Designing a nanobody against a bacterial protein-tyrosine-phosphatase

Target sequence: MNYSILFICTGNICRSPMAEGLFQKITEDDEASFDVRSAGVATGGGQGPSKYTLDILKEEGIDLSSNKSQFLDRELIDWASHIFTMSASHLYTVNKMFPDVAEKTFLVTEFCDNELITRQDVPDPYGGNRNEYEHTRDLLNESLPSLVNFIKTNI

Starting nanobody, numbered sequentially: QVQLQESGGGLVQAGGSLRLSCAASGRSSQLRAIGWYRQAPGKERELVATIYRGGIPKYADSVRGRFTIARDNAKNTVYLQMNSLNPEDTAVYYCNAYQLDYSEAEFVDYWGQGTQVTVSS

A model of the two together, with the target as the first chain:
Amino acid sequence: MNYSILFICTGNICRSPMAEGLFQKITEDDEASFDVRSAGVATGGGQGPSKYTLDILKEEGIDLSSNKSQFLDRELIDWASHIFTMSASHLYTVNKMFPDVAEKTFLVTEFCDNELITRQDVPDPYGGNRNEYEHTRDLLNESLPSLVNFIKTNI
Amino acid sequence: QVQLQESGGGLVQAGGSLRLSCAASGRSSQLRAIGWYRQAPGKERELVATIYRGGIPKYADSVRGRFTIARDNAKNTVYLQMNSLNPEDTAVYYCNAYQLDYSEAEFVDYWGQGTQVTVSS
């Protein structure tokens, strides 16, 4: 099985690159093939991920230093089998921009079993310190495995 | 704006079966999930099963293998088939659904009135 996974936040420099890297790491040895990308709903493109996102990912054994931010467009939407947003506001925005993909667009925490996390936004760490980025990492680590199960159950 | 009506509850002996129904009406085309919660006396409400848009089910561990959730789109109705019932399944069962609020970009939940399921030993 081959899946095309797209993570969405605002600028594609903090949350969605972190989700991209962490998801690639947890699926790297899966028998199914996962092709993972990320994008933003409000970005000019061409920027690397934030320093703390890169540092945290590097400590997890993930190198995204060559990644560049990109704007969410029709090509990415059509490429994706599943679209995961960092917030309900992003989910709303994507559905307004591309109404035809509502059936494959989800909040990243929608399927998490932890009641404190399920259906909650992933907080934006932008402008914050390393602890805020670590909190974002921890929320994603708890939510992302549920997405693997959800994607693979979708028959 | 969305209304949920449960039916199918009742009294059944241990080992028996019941089928609950939840009919959705109103502006229900944008519901992201429809499912069932239950609340036993003195307990907090807990998830039983839910079915997401696209037909993917999710079950609580305590009911996996015994309960089956399914959606009939033609009737805009969700069913919970409950097999191998035991007295611990005794509760009020509530239909629940949620959707994205168009004005606030937040999720909003809808609840049915509940239907009693009683499993006698």

All structures and effects here come from comparing computer-predicted complexes, not from measurement.

Problem 1. The starting nanobody is our first template. Its Arg32 bonds to the target's Glu110 and Thr105 backbone, Tyr52 contacts Phe111, Gly54 grazes Glu103, and Tyr98 hydrogen-bonds to Glu110 and lies against Arg119. Would you expect a tighter or looser hold on the target with Arg32Asn + Tyr52Leu + Gly54Ser + Tyr98Leu?

Solution. Far looser, by prediction, with no reliable placement on the target. Removing both of the nanobody's bonds to Glu110 is a plausible cause.

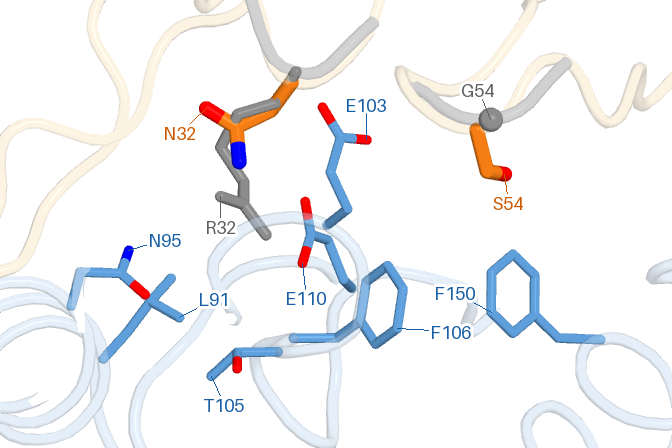
Arg32Asn and Gly54Ser, overlaid on the template's pose near Glu103, Thr105 and Glu110, with old side chains gray, new ones orange and target residues blue. The close-ups each come from a single predicted structure, whose polar contacts are dashed; only those that persist from model to model count as bonds in the text.

Problem 2. True or false: Tyr52Asn + Leu100Phe changes binding very little. In CDR3, Leu100 rests on the target's Leu91 and Tyr92; in CDR2, Tyr52 meets Phe111.

Solution. True, as modelled, and the template stays. Phe100 keeps leucine's partners and adds Ala88, while Asn52 only brushes Phe150 and Asn154. Gains and losses may cancel.

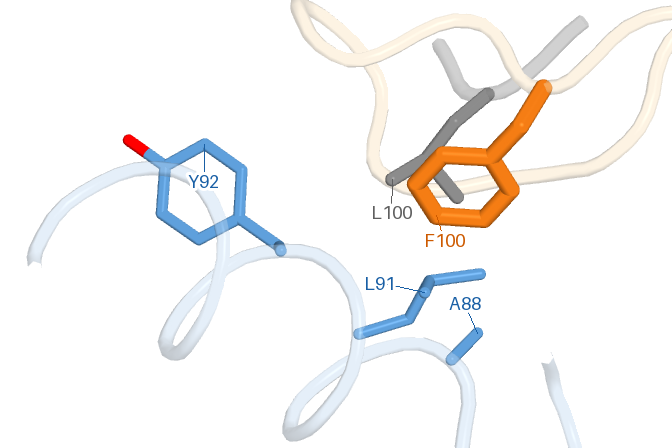
Leu100Phe beside the target's Ala88, Leu91 and Tyr92.

Problem 3. Ile56 sits on the target's Phe150 and Thr153, and Phe107 on Leu91, Leu107 and Arg119. Should we worry about Ile56Val + Phe107Tyr?

Solution. Yes, binding is predicted to worsen. Val56 keeps its partners and adds Asn154, but Tyr107 leaves Leu91, and Tyr98 stops packing on Glu110. The added hydroxyl may fit poorly, though the contacts do not settle the cause.

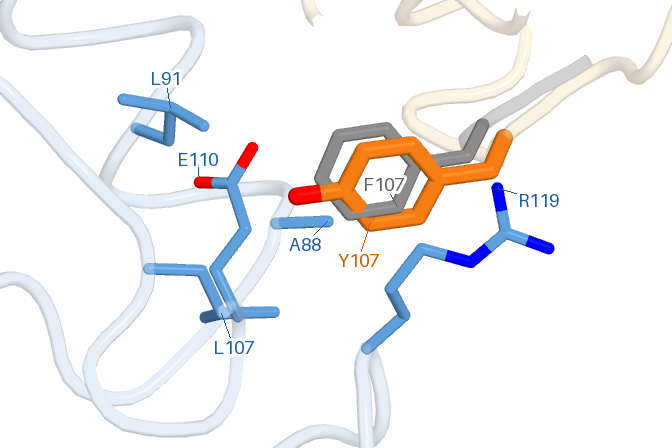
Phe107Tyr near the target's Leu91, Leu107 and Arg119.

Problem 4. Arg32 and Tyr98 hold the target's Glu110, Arg53 pairs with Glu103, and Ala105 touches Ser89. Which way does Arg32Gly + Arg53Leu + Tyr98Trp + Ala105Ser move binding?

Solution. Sharply downward in the prediction, which finds no dependable pose. Losing both arginines and the tyrosine hydroxyl probably leaves the target's glutamates without partners.

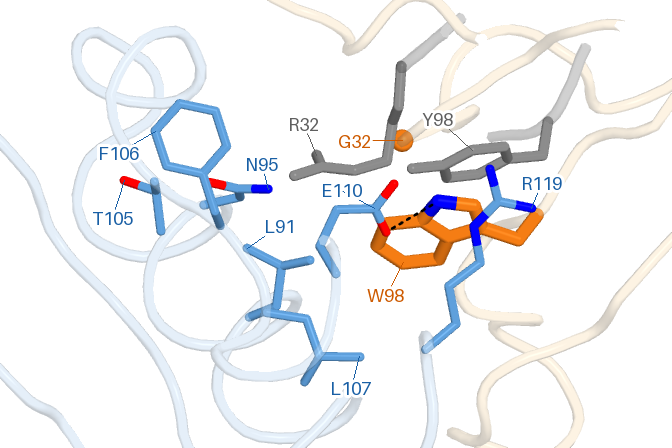
Tyr98Trp and Arg32Gly near the target's Thr105, Glu110 and Arg119.

Problem 5. Leu100 and Phe107 share the target's Leu91, and Phe107 also reaches Leu107 and Arg119. True or false: Leu100Phe + Phe107Gly makes little difference.

Solution. False; predicted binding deteriorates greatly and the pose becomes uncertain. Since Phe100 was tolerated in round 2, suspicion falls on glycine, which offers Arg119 no side chain and may loosen CDR3.

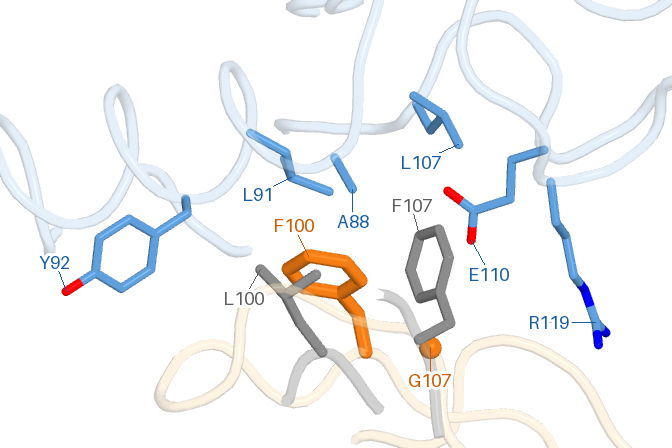
Leu100Phe and Phe107Gly near the target's Leu91, Tyr92, Leu107 and Arg119.

Problem 6. Tyr98 bonds to the target's Glu110, and Asp109 forms a salt bridge with Arg119. Is Tyr98Ile + Asp109Tyr cause for concern?

Solution. Yes, binding is expected to be much weaker, and no convincing complex emerges. Isoleucine's side chain cannot hydrogen-bond and tyrosine lacks the negative charge, so two polar anchors probably go together.

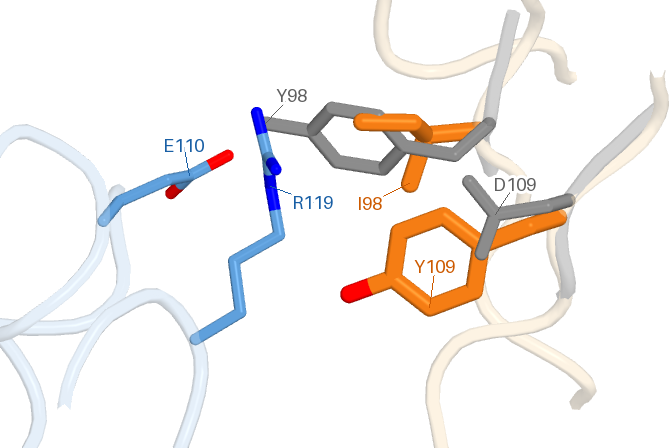
Tyr98Ile and Asp109Tyr beside the target's Glu110 and Arg119.

Problem 7. Tyr102 only skims the target's Tyr92, while Phe107 contacts Leu91, Leu107 and Arg119. Is binding better or worse with Tyr102Glu + Phe107Ile?

Solution. Better, the prediction says, and this becomes the template. Glu102 settles against Tyr92, Ile107 keeps only Arg119, and the nanobody's Ala105 moves from Ser89 to Tyr92. Glutamate may suit the neighbourhood of the target's Lys96, though neither substitution is tested alone. The ring at 107 appears dispensable.

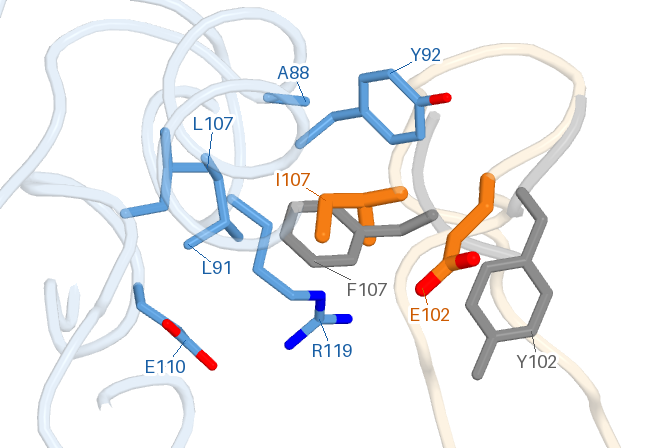
Phe107Ile and Tyr102Glu near the target's Leu91, Tyr92 and Arg119.

Problem 8. Leu100, Glu102 and Ala105 now gather on the target's Tyr92, and Tyr98 still bonds to Glu110. True or false: Tyr98Phe + Leu100Gln + Glu102Thr + Ala105Leu leaves binding much as it is.

Solution. False; computed binding falls steeply, without a trustworthy pose. Phenylalanine lacks the hydroxyl that meets Glu110, and glutamine brings a polar group to a greasy patch. Either could be responsible.

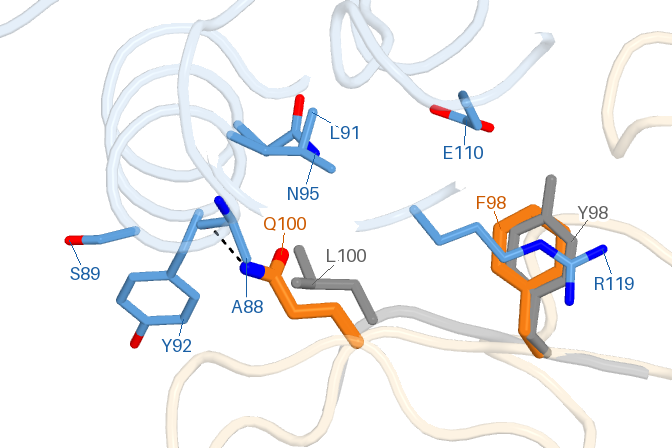
Leu100Gln and Tyr98Phe near the target's Leu91, Tyr92 and Glu110.

Problem 9. Ile56 lies on the target's Phe150 and Thr153, Ala105 on Tyr92 and Ile107 on Arg119, while Glu106 grazes Ala88. Should we worry about Ile56Thr + Ala105Ile + Glu106Lys + Ile107Asp?

Solution. No, it is predicted to enhance binding, and all four substitutions enter the template. Asp107 gains a salt bridge to Arg119, and the larger Ile105 spans Ala88, Ser89 and Tyr92. Thr56 keeps isoleucine's partners, and Lys106 makes no lasting contact. The new charge pairing and fuller packing probably outweigh the loss of Arg53's bridge to Glu103 and Arg32's bond to Thr105.

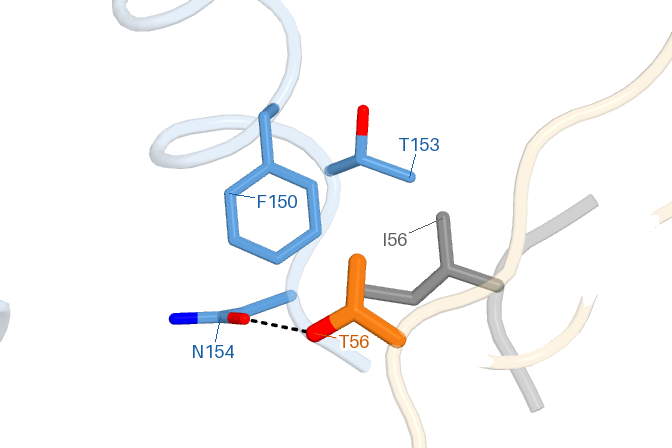
Ile56Thr near the target's Phe150, Thr153 and Asn154.

Problem 10. Gly54 is close to the target's Glu103, Pro57 rests on Thr153, Leu100 covers Leu91 and Tyr92, and Asp107 pairs with Arg119. Does Gly54Tyr + Pro57Leu + Leu100Ile + Asp107Glu help or hurt?

Solution. It hurts badly in the prediction, leaving the placement unresolved. The CDR3 substitutions preserve chemistry but alter shape, while replacing glycine and proline could distort CDR2. No single culprit can be identified.

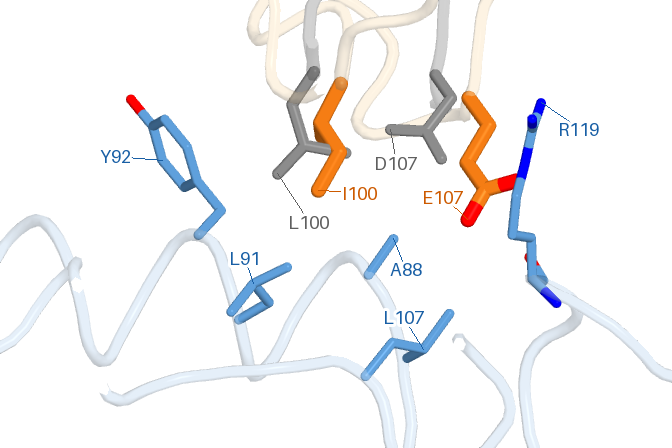
Leu100Ile and Asp107Glu near the target's Leu91, Tyr92 and Arg119.

Problem 11. Arg53 now only brushes the target around Glu103, Pro57 touches Thr153, Tyr98 bonds to Glu110, and Asp109 pairs with Arg119. True or false: Arg53Gln + Pro57Ser + Tyr98Leu + Asp109Gln has little effect.

Solution. False; modelled binding is much poorer. Leu98 still meets Arg119 but cannot bond to Glu110, which also loses its bridge to the nanobody's Arg32. Gln109 offers Arg119 only a hydrogen bond. Tyr52 picks up a bond to Glu110, apparently too little to replace the charge pairs.

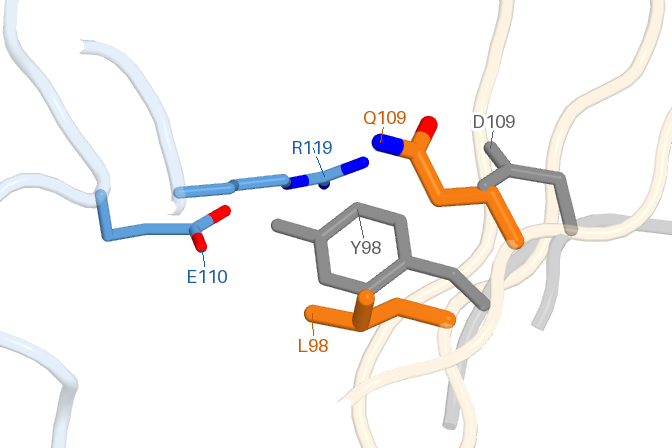
Tyr98Leu and Asp109Gln beside the target's Glu110 and Arg119.

Problem 12. Tyr52 lies against the target's Phe111 and Phe150, Tyr98 holds Glu110, and Leu100 and Ile105 share Tyr92. Is Tyr52Val + Tyr98Glu + Leu100Gly + Ile105Ala cause for concern?

Solution. Yes, predicted binding drops heavily, and no firm pose is found. Smaller side chains probably strip away hydrophobic packing, while Glu98 would bring a negative charge up to Glu110.

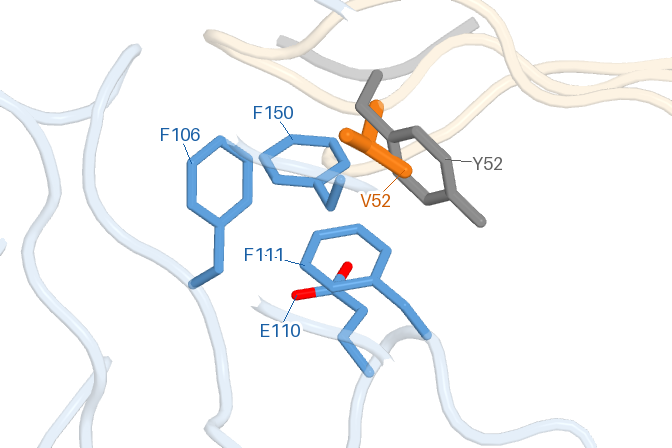
Tyr52Val, overlaid on the template's pose near the target's Phe111 and Phe150.

Problem 13. Arg32 and Tyr98 bond to the target's Glu110, Tyr52 meets Phe111 and Phe150, and Ile105 covers Ala88, Ser89 and Tyr92. Better or worse with Arg32His + Tyr52Ser + Tyr98Asp + Ile105Leu?

Solution. Far worse, as computed, with the docking left in doubt. Histidine is mostly uncharged and aspartate is negative, so Glu110 probably trades attraction for repulsion.

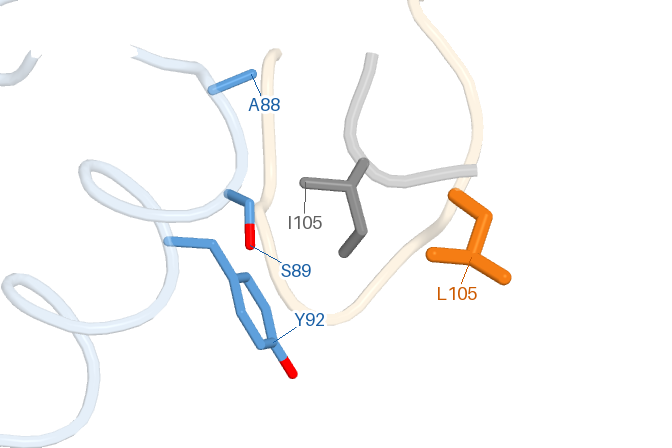
Ile105Leu, overlaid on the template's pose near the target's Ala88, Ser89 and Tyr92.

Problem 14. Gln30 and Ile34 in CDR1 have no steady target partners, while Glu102 pairs with the target's Lys96 and Asp107 with Arg119. True or false: Gln30Gly + Ile34Thr + Glu102Trp + Asp107Phe hardly alters binding.

Solution. False; binding is predicted to deteriorate. Trp102 spreads over Tyr92, Asn95 and Lys96, and Phe107 regains Leu91 and Leu107, but both salt bridges vanish. Charge pairing seems worth more here than broader packing, although the CDR1 substitutions could act indirectly.

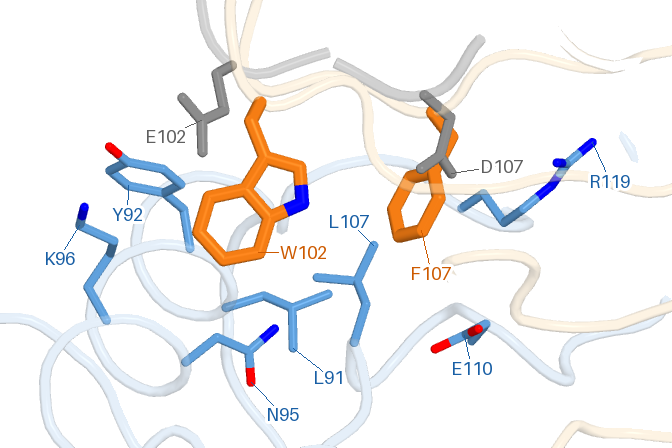
Asp107Phe and Glu102Trp near the target's Tyr92, Lys96, Leu107 and Arg119.

Problem 15. Tyr52 and Thr56 share the target's Phe150, Glu102 pairs with Lys96, and Ile105 rests on Ala88, Ser89 and Tyr92. Should we worry about Tyr52Leu + Thr56Tyr + Glu102Gly + Ile105Val?

Solution. Yes, binding is expected to suffer greatly, and no credible arrangement appears. A ring at 56 may crowd the target's helix, while glycine gives up the bridge to Lys96.

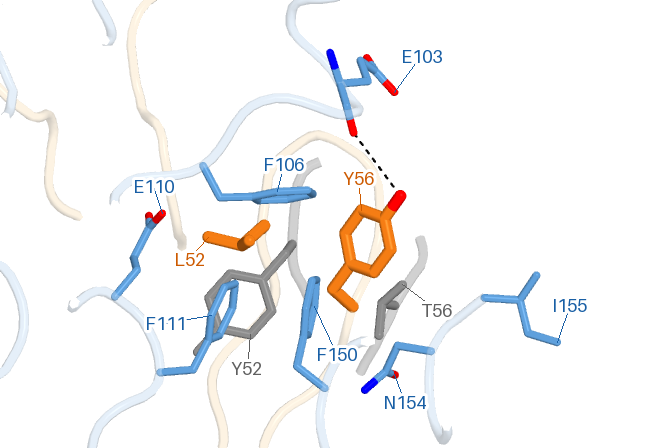
Thr56Tyr and Tyr52Leu near the target's Phe111, Phe150 and Asn154.

Problem 16. Gly54 scarcely reaches the target's Glu103, and Asp109 pairs with Arg119. Which way does Gly54Thr + Asp109Glu move binding?

Solution. A long way down, by prediction. Yet Glu109 keeps the bridge and Thr54 gains Phe106, although Pro57 leaves Thr153 and Ile105 leaves Ala88. The contacts do not explain so large a drop; threonine may strain a turn that needs glycine.

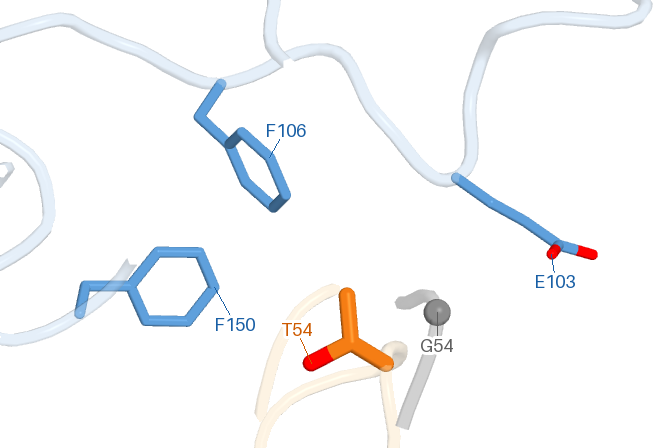
Gly54Thr near the target's Glu103, Phe106 and Phe150.

Problem 17. Tyr98 bonds to the target's Glu110, and Glu102 rests on Tyr92 while pairing with Lys96. True or false: Tyr98Leu + Glu102Asp changes binding very little.

Solution. False; predicted binding declines sharply. Leu98 still lies against Arg119 and Asp102 against Tyr92, but both polar links disappear. Leucine has no hydroxyl, and aspartate is probably too short to reach Lys96.

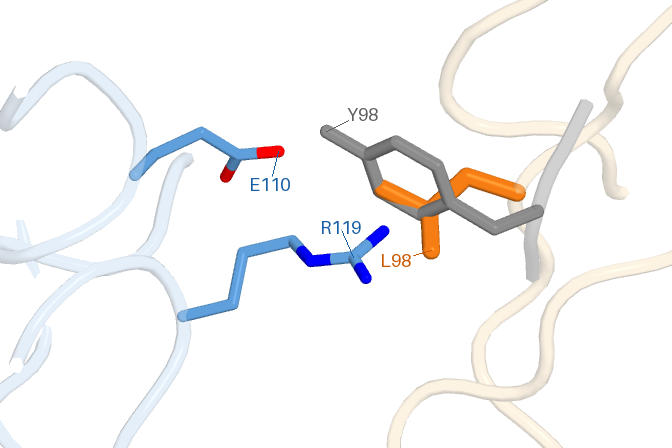
Tyr98Leu beside the target's Glu110 and Arg119.

The best design is the round 9 template, which carries Ile56Thr + Tyr102Glu + Ala105Ile + Glu106Lys + Phe107Asp. It has a confidently modelled interface and is predicted to bind far better than the start.

Final sequence: QVQLQESGGGLVQAGGSLRLSCAASGRSSQLRAIGWYRQAPGKERELVATIYRGGTPKYADSVRGRFTIARDNAKNTVYLQMNSLNPEDTAVYYCNAYQLDESEIKDVDYWGQGTQVTVSS

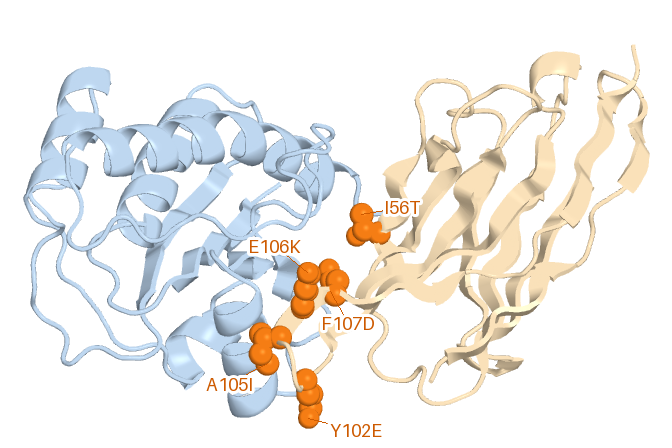
The final complex, with the target pale blue, the nanobody pale orange and side chains that differ from the start as orange spheres.

The predictions favor a binder that matches this target's charges: Arg32 and Tyr98 for the target's Glu110, Asp107 and Asp109 for Arg119, Glu102 for Lys96, and Lys58 for Asp113. Around these, they favor hydrophobic side chains at 100 and 105 on the helix bearing the target's Leu91 and Tyr92, and a compact residue at 56 against Phe150 and Thr153. Tyr52 adds aromatic packing on Phe111 and Phe150, but seems less essential.

They argue against replacing Tyr98, Arg32, Gly54 or Asp109, since every variant doing so fares far worse, though always alongside other substitutions. They also discourage putting glycine at CDR3 contact positions, trading salt bridges for larger rings, and assuming that aspartate and glutamate are interchangeable.